Designing a minibinder for a DUF3168 domain-containing protein

How can a helical binder cover a surface where greasy side chains, charges and backbone polar groups lie side by side? Burying nonpolar atoms is generally favorable, but polar groups stripped of water need new partners. That is the problem posed by the strands of this target, a DUF3168 domain-containing protein from Selenomonadaceae. All structures and binding effects described here are predicted by computation, and none is measured.

Target sequence: METIELEAQVYTALTNDSALVALLAKGAKSVYHLQAPGDKEDRCPFLVYTPISDVPALAGDDGEISHRVTVRIHITTLDGQYGGIYRQVHRIMEGLGFFRVQAIPYMENGEKTLIVDYRIGVDSTWQQ

Starting binder: QRRRERIRAFERAMDRRFPAHNRKLATAYRRGESFDAFYALDRRFFAENQRAYRAFLRALRRQ

Structure prediction before any mutation:
């Protein structure tokens, strides 16, 4: 599975989940790839997702090569109410086969962003 | 087996880049930079990683 195909699966899974999009300011339109528009207070809550790593990894003792892909999700809210959104994102990402690597919160002036990294191993079929 | 050791070494080198990148985000945050700066840093980090991966593949072919 190629990284670009994986990114499409993430987008589809996030935007098609009714429980998640009901929590976002503009529903499915509040899920952004790579960056969010510079809108002000009416934009929260929203998500930004981006690939931050795609590296080769050995998948076994016989030298099979896979890829480790890490997708970063920024969950940005007013007043720090990202817990409910995080629970839905986590359920969806685990359903795709990702596992959480880390989560880092940032807070300023009533806006809070939770940055969460999800990682998955992707097999290669062209090992020689 | 030399090829496998090179792949492992590259994987470890790429993993070591993450803490430094996260510190760049923390620094941007402390300076009051907008969330656009976070997104730009993440995009740059990925682009750097992809360049390093392509260079690694070229080096592997030469061996």
């Amino acid at each position: 599975m190629e990284t670009i195909e994986l990114e499409a699966q993430v987008y589809t899974a996030l935007t098609n989940d009714s429980a998640l999009v009901a929590l976002l300011a503009k529903g499915a339109k509040s899920v952004y790839h790579l960056q969010a528009p510079g809108d002000k207070e009416d934009r929260c809550p929203f998500l930004v997702y981006t690939p931050i790593s795609d590296v080769p990894a050995l998948a076994g003792d016989d030298g099979e090569i896979s890829h480790r892909v890490t997708v970063r999700i920024h969950i940005t809210t007013l007043d720090g109410q990202y817990g409910g959104i995080y629970r839905q994102v986590h359920r969806i990402m685990e359903g795709l086969g990702f596992f959480r690597v880390q989560a880092i919160p940032y807070m300023e002036n009533g806006e809070k962003t939770l940055i969460v990294d999800y990682r998955i191993g992707v097999d290669s079929t062209w090992q020689q | 087996q030399r090829r496998r050791e090179r792949i492992r070494a590259f994987e470890r080198a790429m993993d070591r880049r993450f803490p430094a990148h996260n510190r760049k985000l923390a620094t941007a945050y402390r300076r009051g930079e907008s969330f656009d700066a976070f997104y730009a840093l993440d995009r740059r980090f990925f682009a750097e990683n992809q360049r390093a991966y392509r260079a690694f593949l070229r080096a592997l072919r030469r061996q």

The binder has 63 residues, forming two helices joined by a loop. Each step makes replacements in the running best, initially this starting binder, and is compared with it. Replaced residues always belong to the binder.

Q: What happens with lysine in place of Glu11 and threonine in place of Leu25, both in helix 1?

A: By the model, the variant is far less likely to bind, and it has no reliable pose. Glu11 forms a salt bridge with target Arg68, which lysine would probably repel. Leu25 only grazes the target, but its share in the loss cannot be separated.

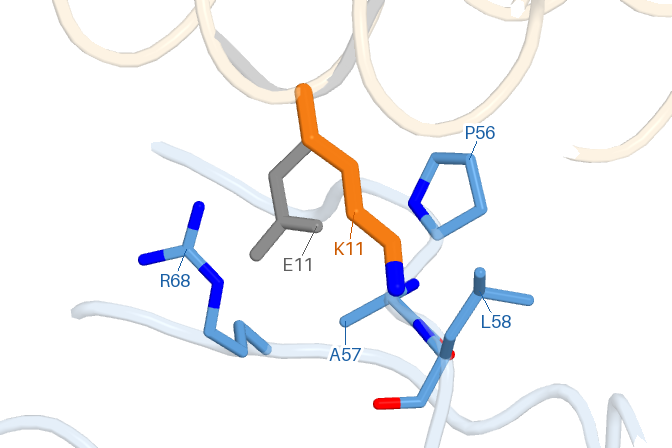
Lysine (orange) in place of Glu11 (gray) is laid onto the earlier pose, with target Ala57, Leu58 and Arg68 in blue. Throughout, dashed lines are the polar contacts of just the one model drawn; the text counts only contacts that most of the models share.

Q: What about glutamine in place of Asp42 and lysine in place of Arg43, in helix 2?

A: Predicted binding becomes far less likely. Asp42 pairs with target Arg72 and hydrogen-bonds to target His74, while Arg43 bonds to the target's Gln35 and Leu34 backbone. Altered reach may upset this network, though the variant cannot be placed well enough to tell.

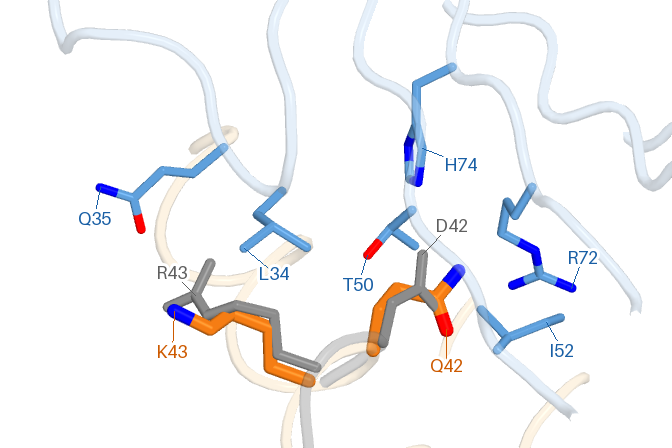
Glutamine in place of Asp42 and lysine in place of Arg43 are overlaid on the earlier pose near target Gln35, Arg72 and His74.

Q: How does tryptophan in place of Tyr29 fare alongside lysine in place of Arg43?

A: The model finds this pair far less likely to bind and leaves its position unresolved. Tyr29, late in helix 1, rests on target Tyr106 and hydrogen-bonds to the target's Met107 backbone. Tryptophan may fit poorly there, or the recurring lysine may be responsible.

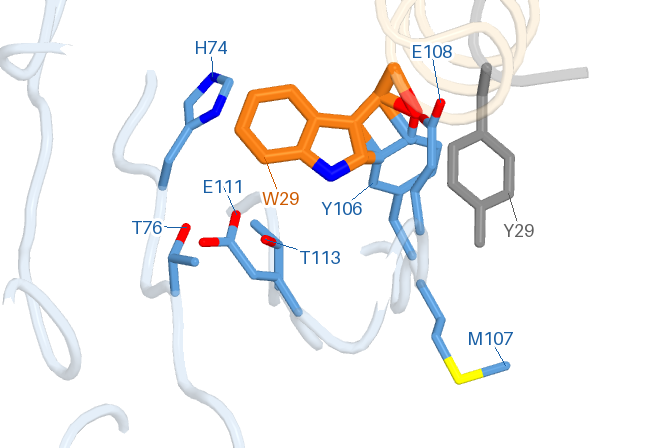
Tryptophan in place of Tyr29 appears with target Tyr106, Met107 and Glu108.

Q: What follows from phenylalanine in place of Tyr29 and tryptophan in place of Tyr53?

A: Binding is less likely, by the model, and the new contacts are uncertain. Phenylalanine lacks the hydroxyl that can bond to the target backbone. In helix 2, Tyr53 lies against target Pro56 and His67, where a larger ring might be awkward.

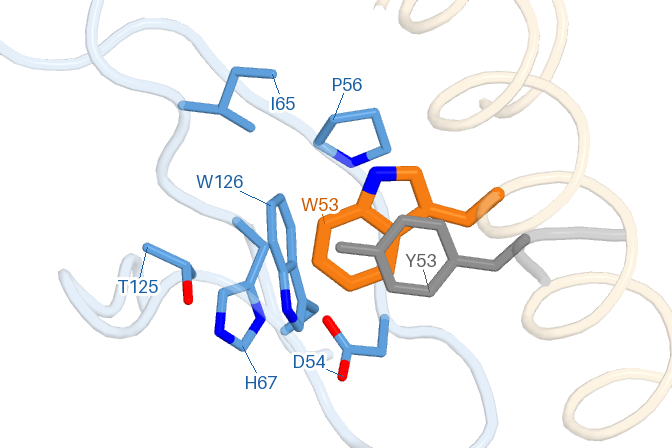
Tryptophan in place of Tyr53 is shown with target Asp54, Pro56 and His67.

Q: What comes of tyrosine in place of Phe18 and leucine in place of Phe56?

A: This design is computed to be far less likely to bind, with no dependable pose. Phe18 in helix 1 touches target Ile52, Ser53 and Thr70, while Phe56 in helix 2 covers target Pro56. Aromatic rings sit well against proline, so leucine may be a poor substitute, but neither replacement is tested alone.

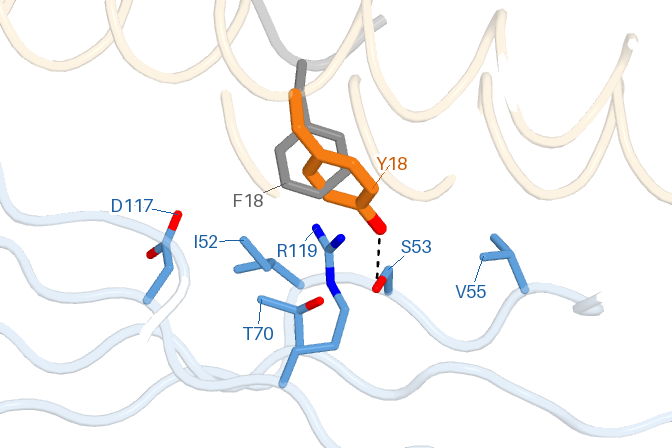
Tyrosine in place of Phe18 is drawn with target Ile52, Ser53 and Thr70.

Q: How does the binder respond to lysine in place of Glu11 and tyrosine in place of Phe35?

A: Its modelled chance of binding falls sharply, and no clear arrangement emerges. Charge reversal beside target Arg68 is again a suspect. However, Phe35 in helix 2 contacts target Thr76 and Thr113, and an added hydroxyl could carry its own cost.

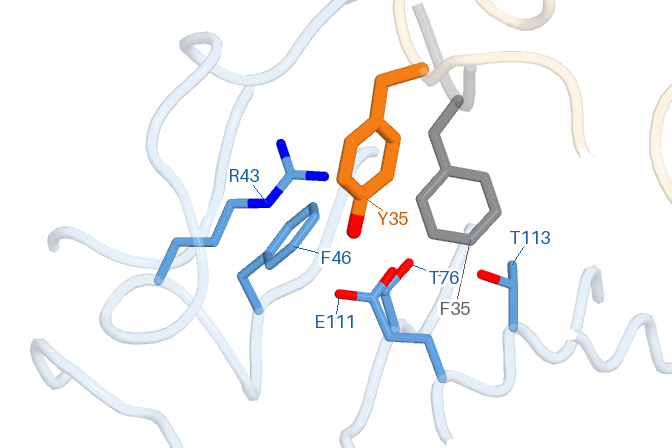
Tyrosine in place of Phe35 is superimposed on the earlier pose near target Thr76, Glu111 and Thr113.

Q: What about tyrosine in place of Arg4, phenylalanine in place of Tyr29 and tryptophan in place of Tyr39?

A: Together they make binding far less likely in the model. Arg4 in helix 1 leans on target Leu58, and Tyr39 in helix 2 nestles among target Gln35, Ala36, Val48 and His74. Crowding there is plausible, as is a lost hydrogen bond at binder position 29, but no trustworthy structure settles it.

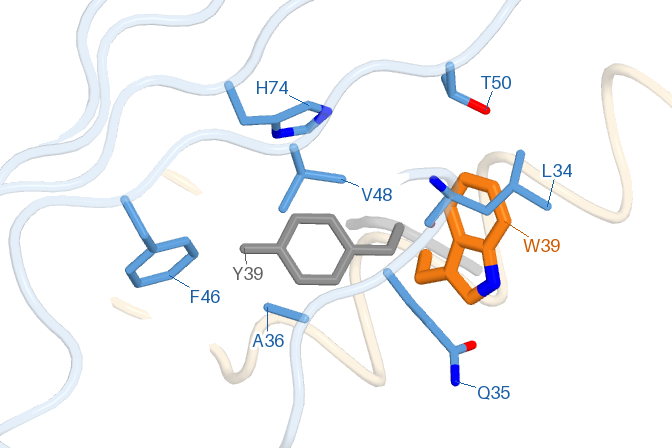
Tryptophan in place of Tyr39 is laid onto the earlier pose among target Gln35, Ala36, Val48 and His74.

Q: What is the effect of alanine in place of both Ile7 and Asn49?

A: The prediction is a design far less likely to bind, without a settled pose. Ile7 in helix 1 meets the target's nonpolar Leu58 and Ile65, and Asn49 in helix 2 hydrogen-bonds to the target's Ile52 backbone. A methyl group can presumably do neither job.

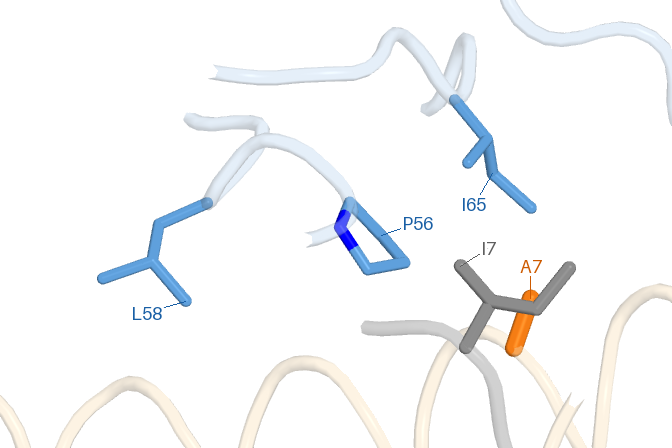
Alanine in place of Ile7 is shown with target Pro56, Leu58 and Ile65.

Q: What happens with tyrosine in place of Phe18 and lysine in place of Glu33?

A: By the model, this variant is far more likely to bind, and it becomes the running best. Tyr18 keeps contact with target Ile52, reaches target Val101 and hydrogen-bonds to target Asp117, suiting a partly greasy, partly polar patch. In the loop, Glu33 has no steady partner, whereas Lys33 brushes target Glu108 and may ease charge repulsion. Binder Phe35 also shifts from target Thr76 toward Tyr106 and Met107. Either replacement could drive the gain, and the earlier loss with Tyr18 now seems to implicate the accompanying leucine.

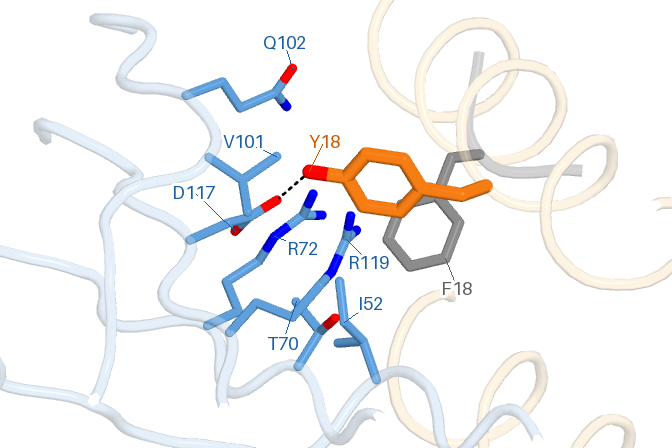
Tyrosine in place of Phe18 appears with target Ile52, Val101 and Asp117.

Q: What follows from asparagine in place of Tyr29 and lysine in place of Tyr53?

A: The model rates binding more likely, so both are carried forward. Asn29 preserves the bond to the target's Met107 backbone, suggesting that a ring is unnecessary here. Lys53 still lies along target Asp54, Pro56 and His67, and adds a salt bridge to that aspartate, a plausible source of the gain. Binder Phe56 meanwhile loosens from target Pro56.

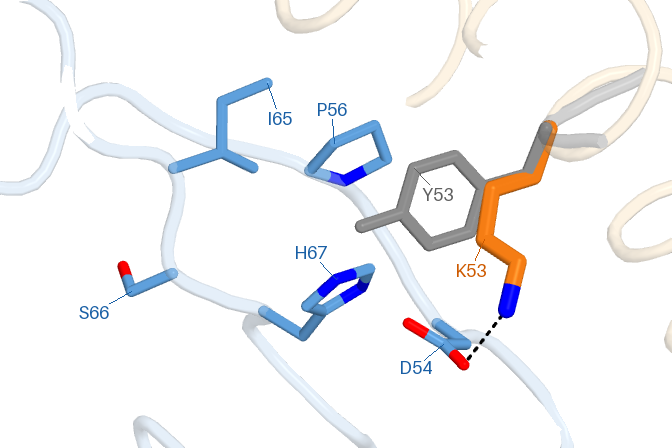
Lysine in place of Tyr53 is drawn with target Asp54, Pro56 and His67.

Q: How do tryptophan in place of Phe56 and glutamine in place of Leu60 fare?

A: They leave the design far less likely to bind, by the model, and its placement uncertain. The original residues, late in helix 2, only skim target Pro56 and Ile65 respectively. Such light contacts do not explain the loss.

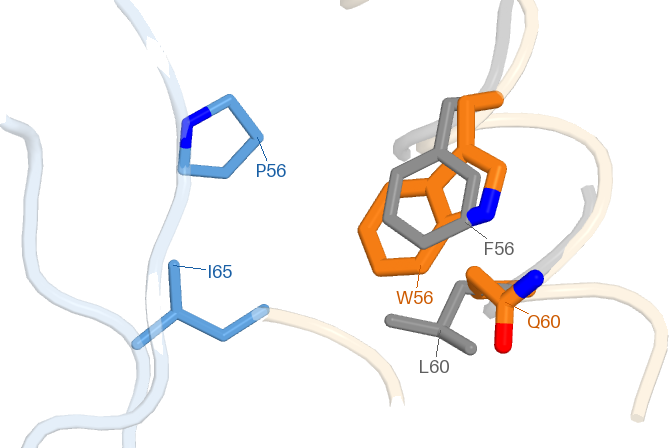
Tryptophan in place of Phe56 and glutamine in place of Leu60 are overlaid on the earlier pose beside target Pro56 and Ile65.

Q: What comes of glutamate in place of Tyr18 and threonine in place of Lys53?

A: Computed binding is far less likely. Glu18 finds a salt bridge with target Arg119 but gives up tyrosine's packing and its bonds to target Gln102 and Asp117. Thr53 bonds to the backbone of target Asp54 instead of pairing with its charge. The new polar contacts apparently cannot repay those lost.

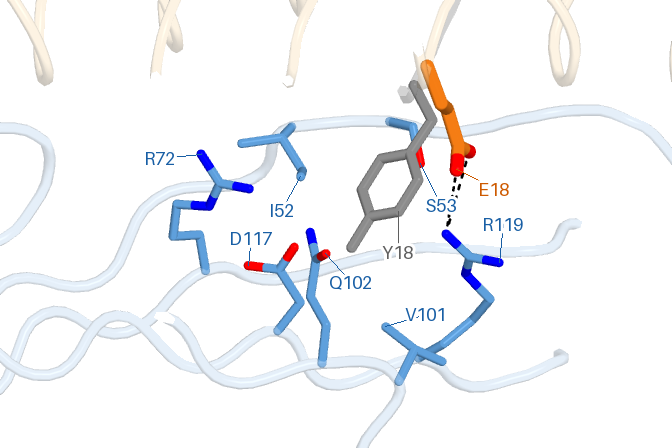
Glutamate in place of Tyr18 is shown with target Gln102, Asp117 and Arg119.

Q: What about phenylalanine in place of Leu25 and glutamine in place of Phe38?

A: This step makes predicted binding far less likely and yields no reliable complex. Phe38 in helix 2 lies against target His74, Tyr106 and Ile115, a largely nonpolar patch that may suit an amide poorly. Leu25 makes only glancing contact nearby, and a ring there could disturb packing.

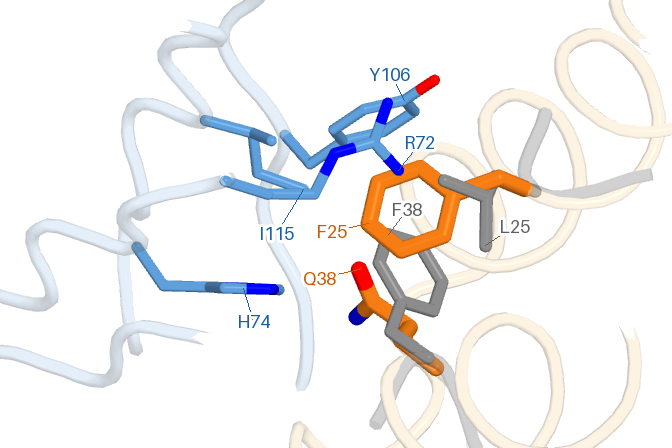
Phenylalanine in place of Leu25 and glutamine in place of Phe38 are laid onto the earlier pose near target His74, Tyr106 and Ile115.

Q: What happens with serine in place of Asn29, asparagine in place of Ser34 and glutamine in place of Lys53?

A: The model judges the result far less likely to bind. Ser29 bonds to target Glu108 rather than the target's Met107 backbone, and Gln53 trades the salt bridge with target Asp54 for a hydrogen bond to target His67. Either exchange may be costly. In the loop, position 34 merely moves its faint contact from target Glu108 to Asn109.

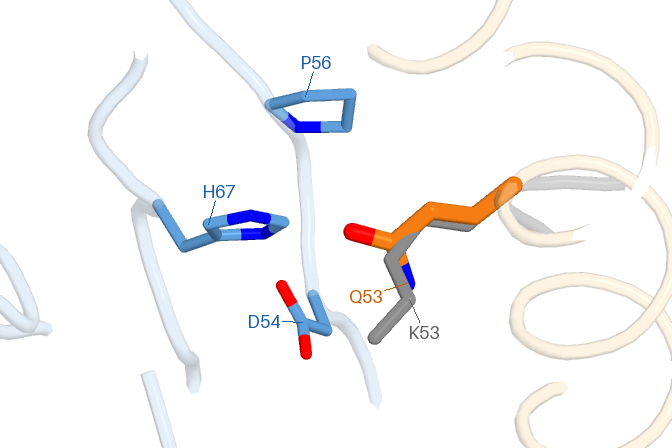
Glutamine in place of Lys53 appears with target Asp54, Pro56 and His67.

Q: What is the effect of phenylalanine in place of His21 and serine in place of Phe46?

A: Binding is far less likely in the prediction, with no well-defined pose. Phe46 in helix 2 covers target Pro51, Ile52 and Ser53, which small, polar serine probably cannot do. His21 in helix 1 hardly reaches target Arg72, though losing its polar ring may also matter.

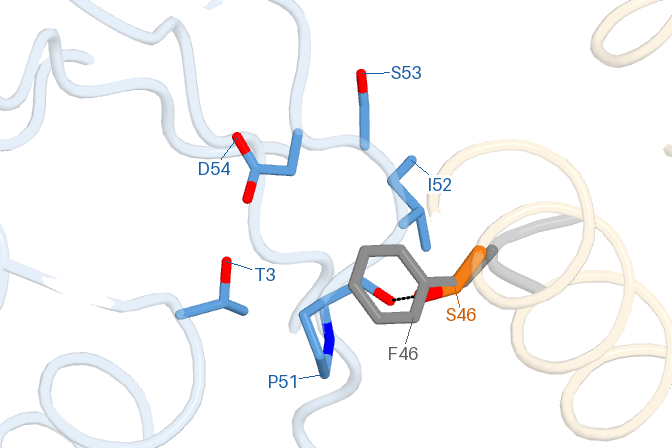
Serine in place of Phe46 is drawn with target Pro51, Ile52 and Ser53.

Q: How does the binder respond to histidine in place of Asp15 and valine in place of Leu25?

A: It becomes far less likely to bind, by the model, and its contacts cannot be assigned. Asp15 in helix 1 joins Glu11 in pairing with target Arg68, a role that mostly neutral histidine is unlikely to fill. Valine also tends to support a helix less well than leucine.

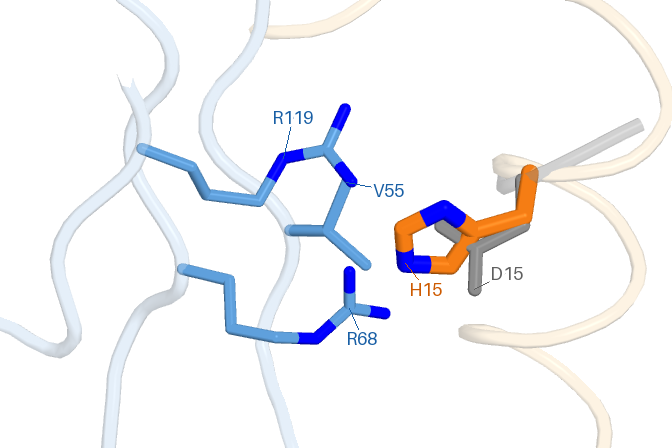
Histidine in place of Asp15 is superimposed on the earlier pose near target Val55, Arg68 and Arg119.

Q: What follows from methionine in place of Phe35, valine in place of Phe38 and asparagine in place of Asp42?

A: The design is more likely to bind, by the model, and all three enter the running best. Met35 and Val38 touch less of the target than the rings do, but both keep nonpolar contact with target Tyr106. Asn42 exchanges the salt bridge to target Arg72 for a hydrogen bond and retains the bond to target His74, so charge seems dispensable here. Elsewhere, binder His21 and Asn22 gain bonds to target Arg72 and Gln102 respectively. Smaller side chains may let the helices settle differently, but no single replacement can take the credit.

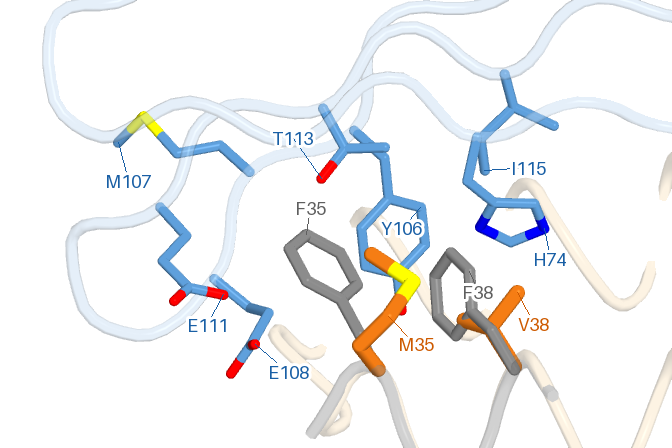
Methionine in place of Phe35 and valine in place of Phe38 are shown with target Tyr106, Thr113 and Ile115.

This design is the overall best and is predicted to be far more likely to bind than the start. It carries Tyr18, Asn29, Lys33, Met35, Val38, Asn42 and Lys53.

Final sequence: QRRRERIRAFERAMDRRYPAHNRKLATANRRGKSMDAVYALNRRFFAENQRAKRAFLRALRRQ

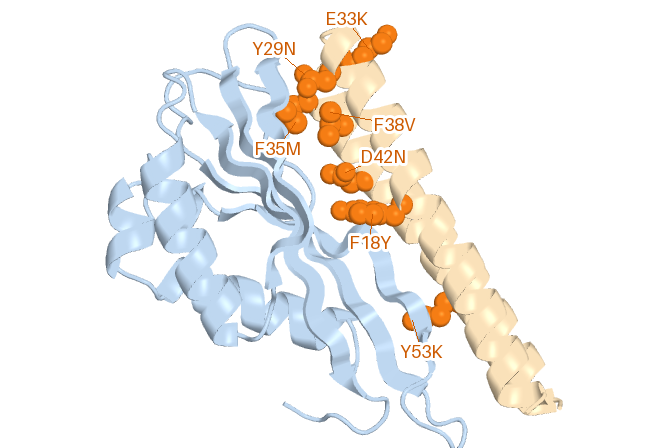
The whole final complex shows the target in pale blue and the binder in pale orange, with side chains that differ from the start as orange spheres.

Because replacements come in groups, the target's preferences are inferences. Along helix 1, the predictions favor a sizeable nonpolar residue at binder position 7 against target Leu58 and Ile65, and acids at 11 and 15 facing target Arg68. They favor tyrosine at 18, bonding to target Gln102 and Asp117, together with lysine at loop position 33. Position 29 does best with a side chain able to bond to the target's Met107 backbone.

Along helix 2, the predictions favor nonpolar residues at 35 and 38 beside target Tyr106, with no need for rings there, while keeping the rings of Tyr39 and Phe46. They also favor a short polar residue at 42 for target Arg72 and His74, the hydrogen bonds of binder Arg43 and Asn49, and lysine at 53 for target Asp54.

The modelled outcomes argue against positive charge at binder position 11, an acid at 18, polar residues at 38 or 46, and tryptophan at 29, 39, 53 or 56. Even the binder's Leu25 and Phe56 deserve caution, since every variant that replaces either is predicted to be far less likely to bind.